Mutating a minibinder against oxidized purine nucleoside triphosphate hydrolase

The target is oxidized purine nucleoside triphosphate hydrolase from Sauria.

Target sequence: MAASRLFTLVLVVQPPRVLLGMKKRGFGAGLWNGFGGKVQPGESIEDAARRELLEECGLTVDTLQKMGQITFEFVGNSELMEVHIFRADQFHGEPKESDEMQPQWFQLDEVPFKQMWADDVYWFPLVLQRKLFRGYFKFQGQDTILEHTLKEVEEL

Starting binder sequence: RRLFDDDDDENRIVAYYMLKAFIRNGVDGEAIKEFLKRQARYFFFDDDEDAYKAVKKFLDSIDDDEYFKFLNFLLKRLFVFVLRRDDRRRRRR

None of these binders has been made or tested, so all structures and binding effects are computed predictions.

1. The binder takes isoleucine in place of Val14 and valine in place of Ala15 in helix 1, plus valine in place of Phe35 in helix 2. This variant comes out ahead in the prediction and becomes the running best. Ile14 keeps valine's contacts with target Leu128 and Gln129, while position 15 still only grazes Gln129. Val35 rests against target Tyr122, whereas phenylalanine lay on Pro125. Binder Met18 gains target Phe124, though binder Phe22 loses Pro125. The helices may settle more comfortably, but no single mutation can take the credit.

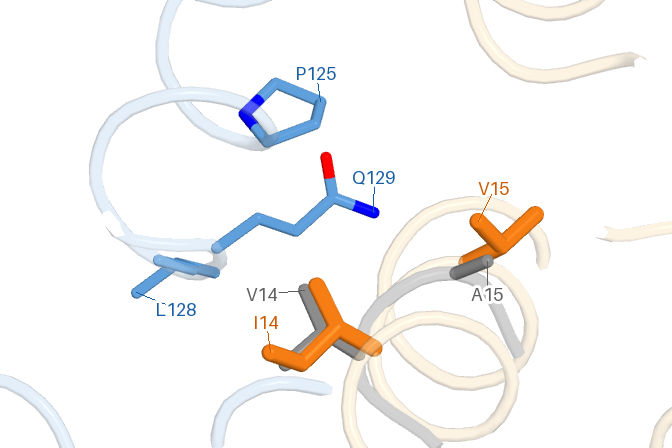
Isoleucine in place of Val14 and valine in place of Ala15 near target Pro125, Leu128 and Gln129, with old side chains gray, new ones orange and target residues blue. Here and below, any dashes link polar atoms that lie close in one sampled model; only those that persist from model to model count as bonds in the text.

2. Helix 2 gets leucine in place of Glu34, proline in place of Val35 and tyrosine in place of Arg41. The prediction puts this far behind the running best. Glu34 lay against target Tyr122 and hydrogen-bonded to His148; leucine does neither and merely brushes Leu150. Pro35 also leaves Tyr122 and, lacking a backbone NH, probably disturbs the helix. Removing Arg41's positive charge from beside target Lys131 does not rescue the combination.

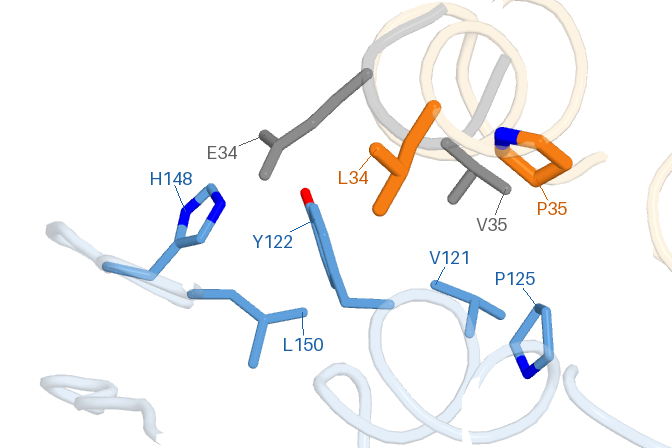
Leucine in place of Glu34 and proline in place of Val35, with target Tyr122, Pro125, His148 and Leu150.

3. With leucine in place of Asn11, leucine in place of Met18 and serine in place of Val35, the binder comes out behind in the prediction. Leu11 stays against target Gln129, but the backbone hydrogen bond there disappears. Leu18 retains target Phe113, Pro125 and Leu128 while losing Leu108 and Phe124, so methionine's longer, flexible chain seems to suit this hydrophobic patch better. Small, polar Ser35 gives up target Tyr122.

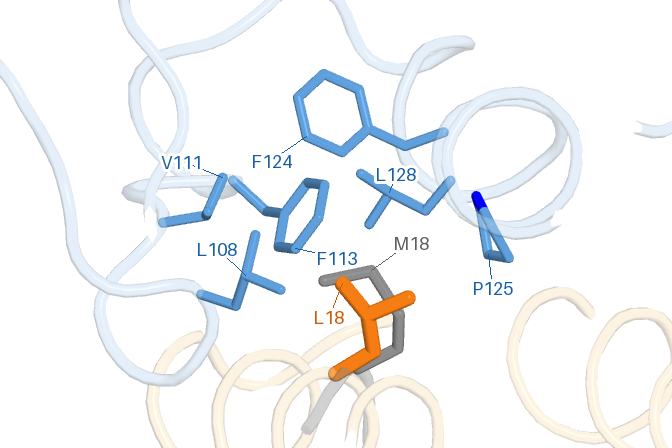
Leucine in place of Met18 among target Leu108, Phe113, Phe124, Pro125 and Leu128.

4. Here the mutations are alanine in place of Val15, asparagine in place of Gln39 in helix 2 and leucine in place of Ala51 in helix 3. The variant falls behind in the prediction. Asn39 preserves the hydrogen bond to target Gln129, position 15 remains marginal, and position 51 stays off the interface. Binder Met18 does slip away from target Phe124, but the mutated residues' own contacts don't explain the result.

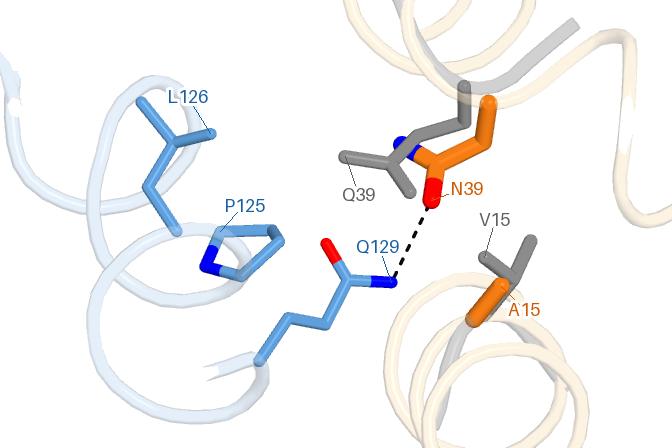
Asparagine in place of Gln39 and alanine in place of Val15, near target Pro125, Leu126 and Gln129.

5. Glycine in place of Tyr17 and tyrosine in place of Phe22, both in helix 1, join tryptophan in place of Arg38 in helix 2. In the prediction, this comes out behind. Glycine has no side chain to cover target Leu108 and Asp109 as Tyr17 did. Trp38 still touches target Leu150 but loses Leu126 and arginine's hydrogen bond to the Leu150 backbone. Tyr22 adds a hydrogen bond to the target's Val121 backbone, apparently too little to compensate.

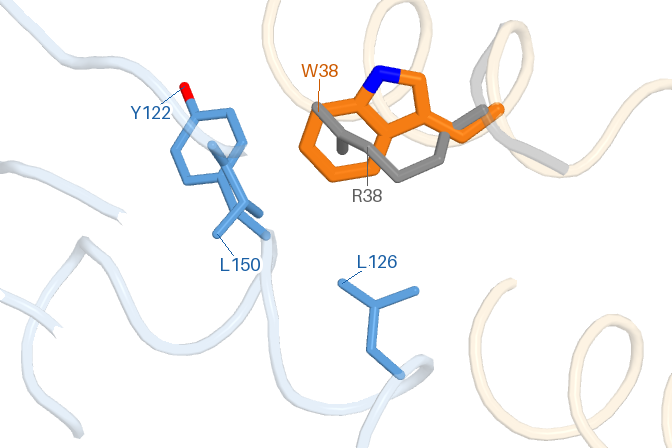
Tryptophan in place of Arg38, with target Tyr122, Leu126 and Leu150.

6. This variant carries histidine in place of Tyr17, arginine in place of Glu34 and alanine in place of Arg41. It lands behind the running best in the prediction. His17 still meets target Leu108 and Asp109, and Arg34 still meets Tyr122 and hydrogen-bonds to His148. Ala41 even removes a like charge near target Lys131. The contacts offer no clear explanation.

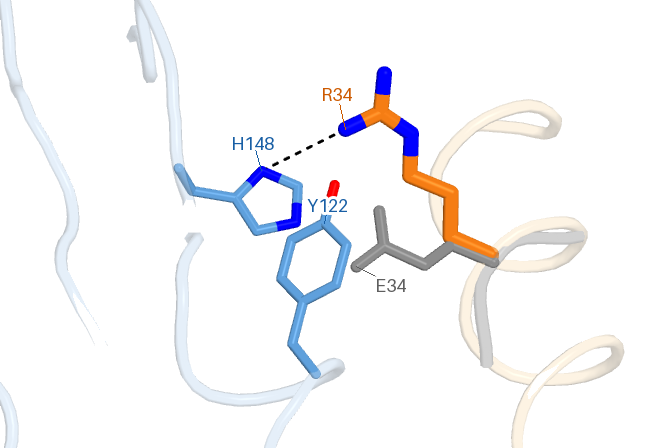
Arginine in place of Glu34 beside target Tyr122 and His148.

7. The binder receives arginine in place of Val15, valine in place of Arg24 at the far end of helix 1, and glutamate in place of Val27 in the following loop. It comes out far behind in the prediction. No reliable bound arrangement emerges, so only the old contacts can guide us. Valine cannot reproduce Arg24's salt bridge with target Glu110, and glutamate would put a charge where Val27 touched hydrophobic target Val121. Position 15 had little contact to lose.

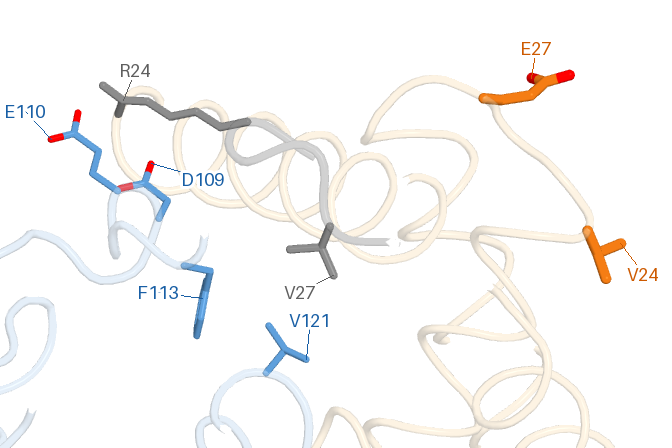
Valine in place of Arg24 and glutamate in place of Val27, overlaid on the earlier design's pose near target Asp109, Glu110, Phe113 and Val121.

8. Lysine in place of Arg24, threonine in place of Gln39 and lysine in place of Arg41 leave the binder behind in the prediction. Lys24 trades the salt bridge with target Glu110 for one with Asp109, and hydrogen-bonds to that residue's backbone. Shorter Thr39 loses the hydrogen bond to target Gln129, as does binder Asn11, while Lys41 keeps a positive charge near target Lys131. The weakened hold on Gln129 is a plausible cost.

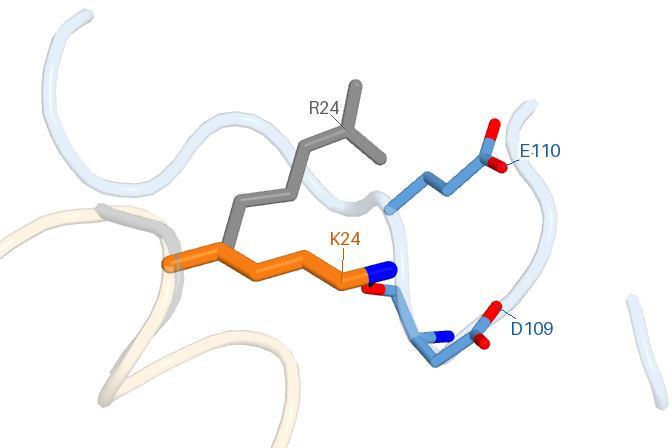
Lysine in place of Arg24 next to target Asp109 and Glu110.

9. Helix 1 takes glutamate in place of Ala21, and helix 2 takes phenylalanine in place of Ala31 and arginine in place of Glu34. The prediction leaves this variant far behind. Its placement on the target is too uncertain to read contacts from. Ala21 sat against target Asp109 and Phe113, and Ala31 against Tyr122, so larger side chains may simply not fit. Glu21 would also bring a negative charge close to Asp109.

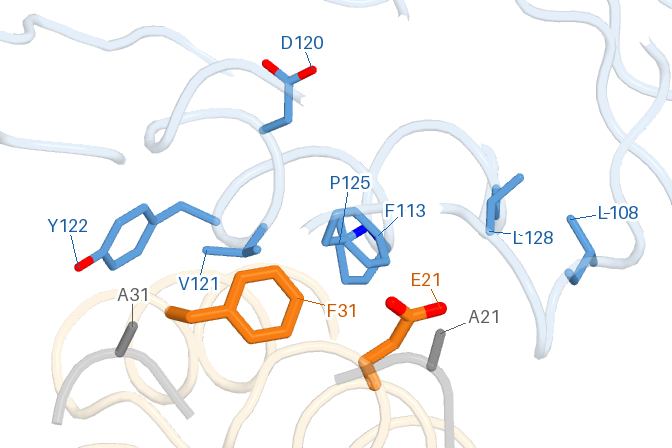
Glutamate in place of Ala21 and phenylalanine in place of Ala31, superimposed on the earlier design's pose with target Leu108, Phe113, Val121 and Tyr122.

10. With leucine in place of Ala21, alanine in place of Arg41 and glutamate in place of Tyr42 in helix 2, the variant comes out far behind in the prediction. Leu21 extends alanine's contacts to target Glu110 and Val111, and Glu42 turns a hydrogen bond with target Lys131 into a salt bridge. However, binder Lys20 loses its salt bridge with target Asp109, and binder Met18 loses Phe124. Bulk at position 21 may be prying helix 1 away, even though that residue touches more of the target.

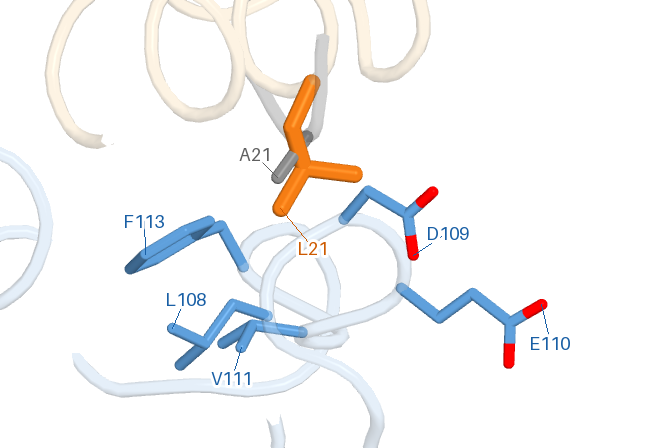
Leucine in place of Ala21 against target Asp109, Glu110, Val111 and Phe113.

11. Tyrosine in place of Asn11 is combined with methionine in place of Phe22 and threonine in place of Gln39. This one trails the running best in the prediction. Tyr11 keeps the backbone hydrogen bond to target Gln129, and Met22 adds Pro125 to phenylalanine's partners, target Phe113 and Val121. Thr39 again fails to hydrogen-bond with Gln129, and binder Met18 loses target Phe124. Those losses may outweigh the added contact.

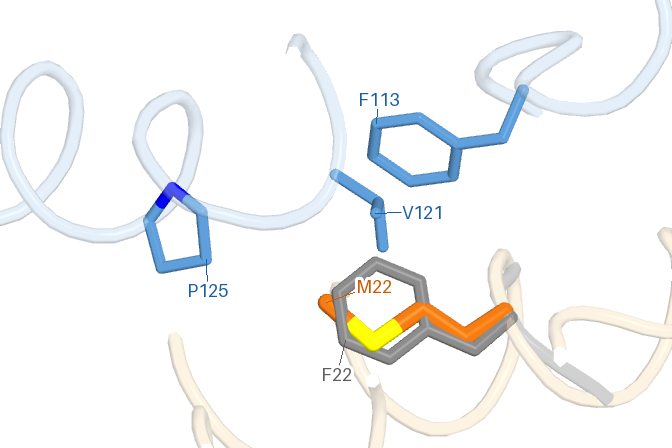
Methionine in place of Phe22, with target Phe113, Val121 and Pro125.

12. The mutations are isoleucine in place of Asn11, arginine in place of Ala21 and arginine in place of Glu34. The binder ends up far behind in the prediction, with no dependable docking position. Arg34 has been accommodated before, as have other residues at position 11, which casts suspicion on Arg21. Its charge might suit target Asp109, but its bulk probably cannot fit where alanine met Phe113.

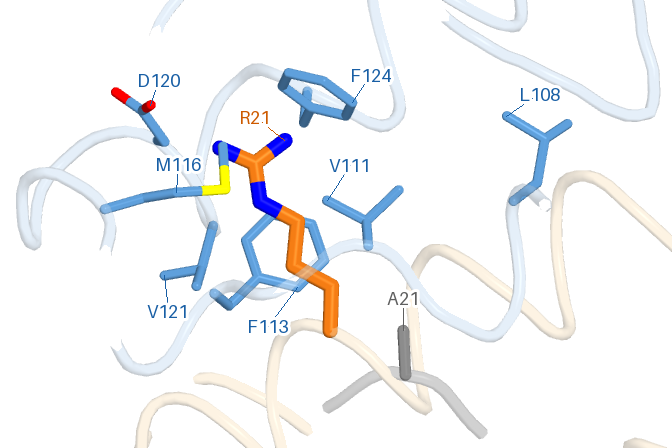
Arginine in place of Ala21, overlaid on the earlier design's pose among target Leu108, Val111, Phe113 and Phe124.

13. Helix 4 gets leucine in place of Tyr67 and leucine in place of Arg89, and the binder's tail gets glutamine in place of Arg93. The variant comes out ahead in the prediction and takes over as the running best. None of these positions has a lasting contact with the target before or after, so direct contacts don't explain the gain. Better internal packing or less crowding of positive charge in the arginine-rich end are possibilities.

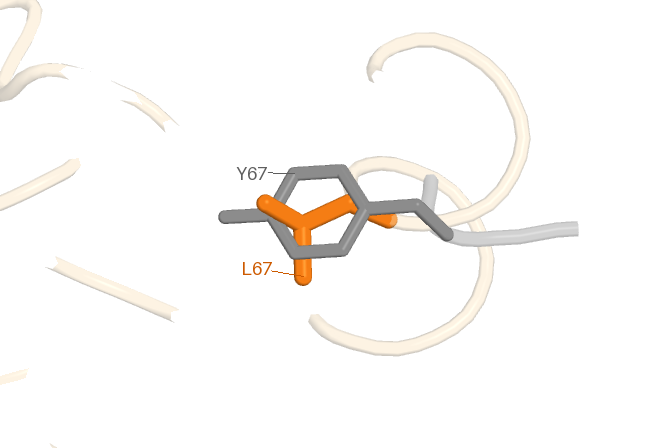
Leucine in place of Tyr67, with no target residue near enough to be drawn.

14. Along helix 1 go methionine in place of Ile14, tyrosine in place of Lys20 and tryptophan in place of Asn25. The prediction puts them far behind the new running best. Asn25 hydrogen-bonded to the backbone of target Val111, Phe113 and Lys114; tryptophan keeps only the bond to Val111. A compact amide, which both donates and accepts hydrogen bonds, seems better matched to this loop. Tyr20 also forfeits the salt bridge with target Asp109, while Met14 leaves Gln129 and reaches target Pro15 and Leu108.

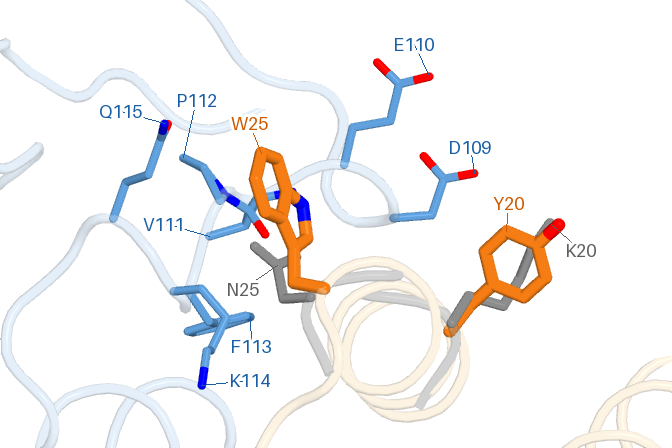
Tryptophan in place of Asn25 and tyrosine in place of Lys20, along the target stretch from Asp109 to Gln115.

15. Proline in place of Phe22, arginine in place of Asn25 and phenylalanine in place of Arg38 come out far behind in the prediction. The modelled complex is unreliable, so any explanation is tentative. Proline likely distorts helix 1 while removing the ring that met target Phe113 and Val121. Arg25 is probably too long to copy asparagine's hydrogen bonds, and the Phe38 side chain cannot donate one to the target's Leu150 backbone.

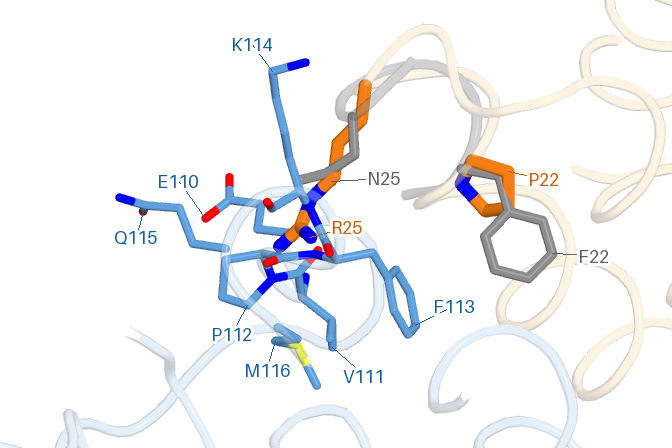
Arginine in place of Asn25 and proline in place of Phe22, superimposed on the earlier design's pose near target Val111, Pro112, Phe113 and Lys114.

16. The binder takes lysine in place of Ala21, methionine in place of Phe22 and histidine in place of Ala31. Far behind is where the prediction places it, without a trustworthy binding geometry. Met22 was accommodated in variant 11, so the enlarged alanines are the likelier problem. Both sat directly against target aromatic residues, Ala21 at Phe113 and Ala31 at Tyr122, where there may be little spare room.

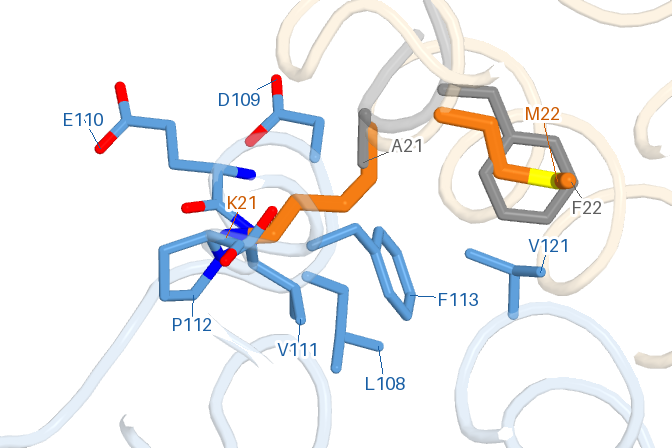
Lysine in place of Ala21 and methionine in place of Phe22, overlaid on the earlier design's pose with target Asp109, Phe113 and Val121.

17. With serine in place of Val27, histidine in place of Glu34 and lysine in place of Arg38, the variant comes out behind in the prediction. Ser27 only skims target Val121, which valine covered. His34 keeps target Tyr122 but loses His148. Lys38 retains arginine's charge, yet loses target Leu126 and the hydrogen bond to the Leu150 backbone, suggesting that arginine's reach and guanidinium group matter more than charge alone.

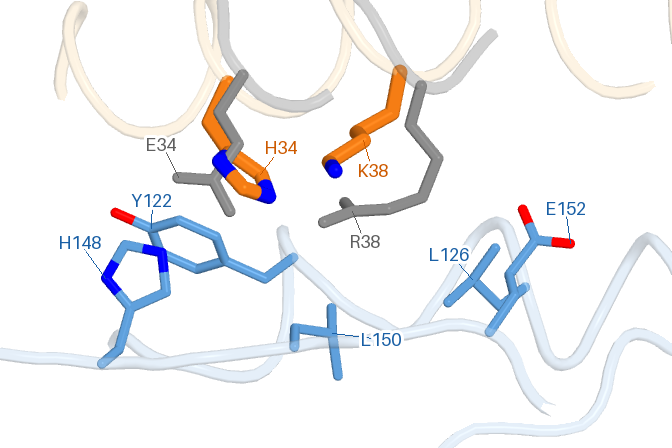
Histidine in place of Glu34 and lysine in place of Arg38, with target Tyr122, Leu126, His148 and Leu150.

18. Histidine in place of Phe22 accompanies lysine in place of Asn25 and leucine in place of Glu34. In the prediction, the result is far behind the running best. His22 holds on to target Phe113 and Val121, but Lys25 touches only Pro112 and makes none of asparagine's backbone hydrogen bonds. Leu34 keeps target Tyr122 and loses His148. Giving up polar anchors on both helices probably accounts for much of the drop.

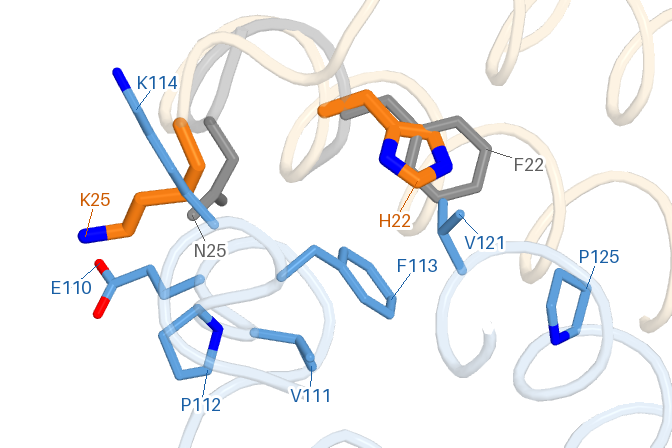
Lysine in place of Asn25 and histidine in place of Phe22, near target Val111, Pro112, Phe113, Lys114 and Val121.

The best design overall is variant 13, which retains the mutations of variant 1 and so carries Ile14, Val15, Val35, Leu67, Leu89 and Gln93. It comes out far ahead of the starting binder in the prediction, with a confidently modelled interface.

Final binder sequence: RRLFDDDDDENRIIVYYMLKAFIRNGVDGEAIKEVLKRQARYFFFDDDEDAYKAVKKFLDSIDDDELFKFLNFLLKRLFVFVLRRDDRLRRRQ

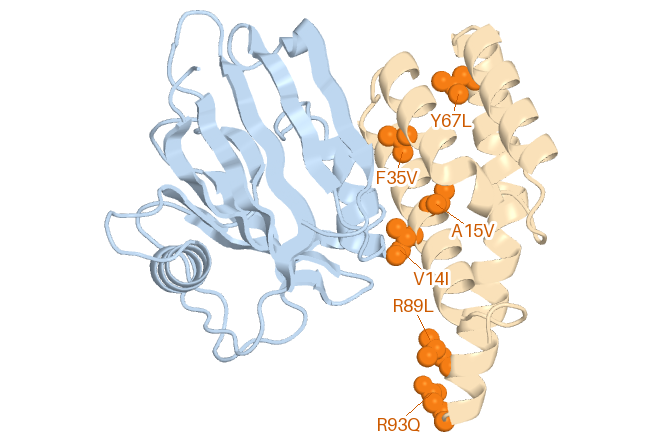
The whole final complex, with the target pale blue, the binder pale orange and side chains that differ from the start as orange spheres.

Because the mutations came in groups, the preferences at individual positions are inferences. The predictions favor a hydrophobic center on the binder: Met18 reaching across target Leu108, Phe113, Phe124, Pro125 and Leu128, supported by Ile14 at Leu128, Tyr17 at Leu108, and Phe22 and Val27 at Val121. They favor alanine at binder positions 21 and 31, where the helices lie close to the target.

Around that center, they favor polar residues of the right length. Binder Asn25 bonds to the backbone of the target's Val111 to Lys114 loop, while Lys20 and Arg24 face acidic Asp109 and Glu110. Binder Asn11 and Gln39 hold target Gln129, Glu34 pairs with His148, Arg38 with the Leu150 backbone, and Tyr42 with Lys131.

The clearest things to avoid are larger residues at binder positions 21 and 31, long or bulky replacements for Asn25, and proline in the contacting helices, since every variant with one of these falls far behind in the prediction. Even conservative swaps at Met18 and Arg38 shed contacts, whereas helix 4 and the tail, away from the interface, offer room for predicted improvement.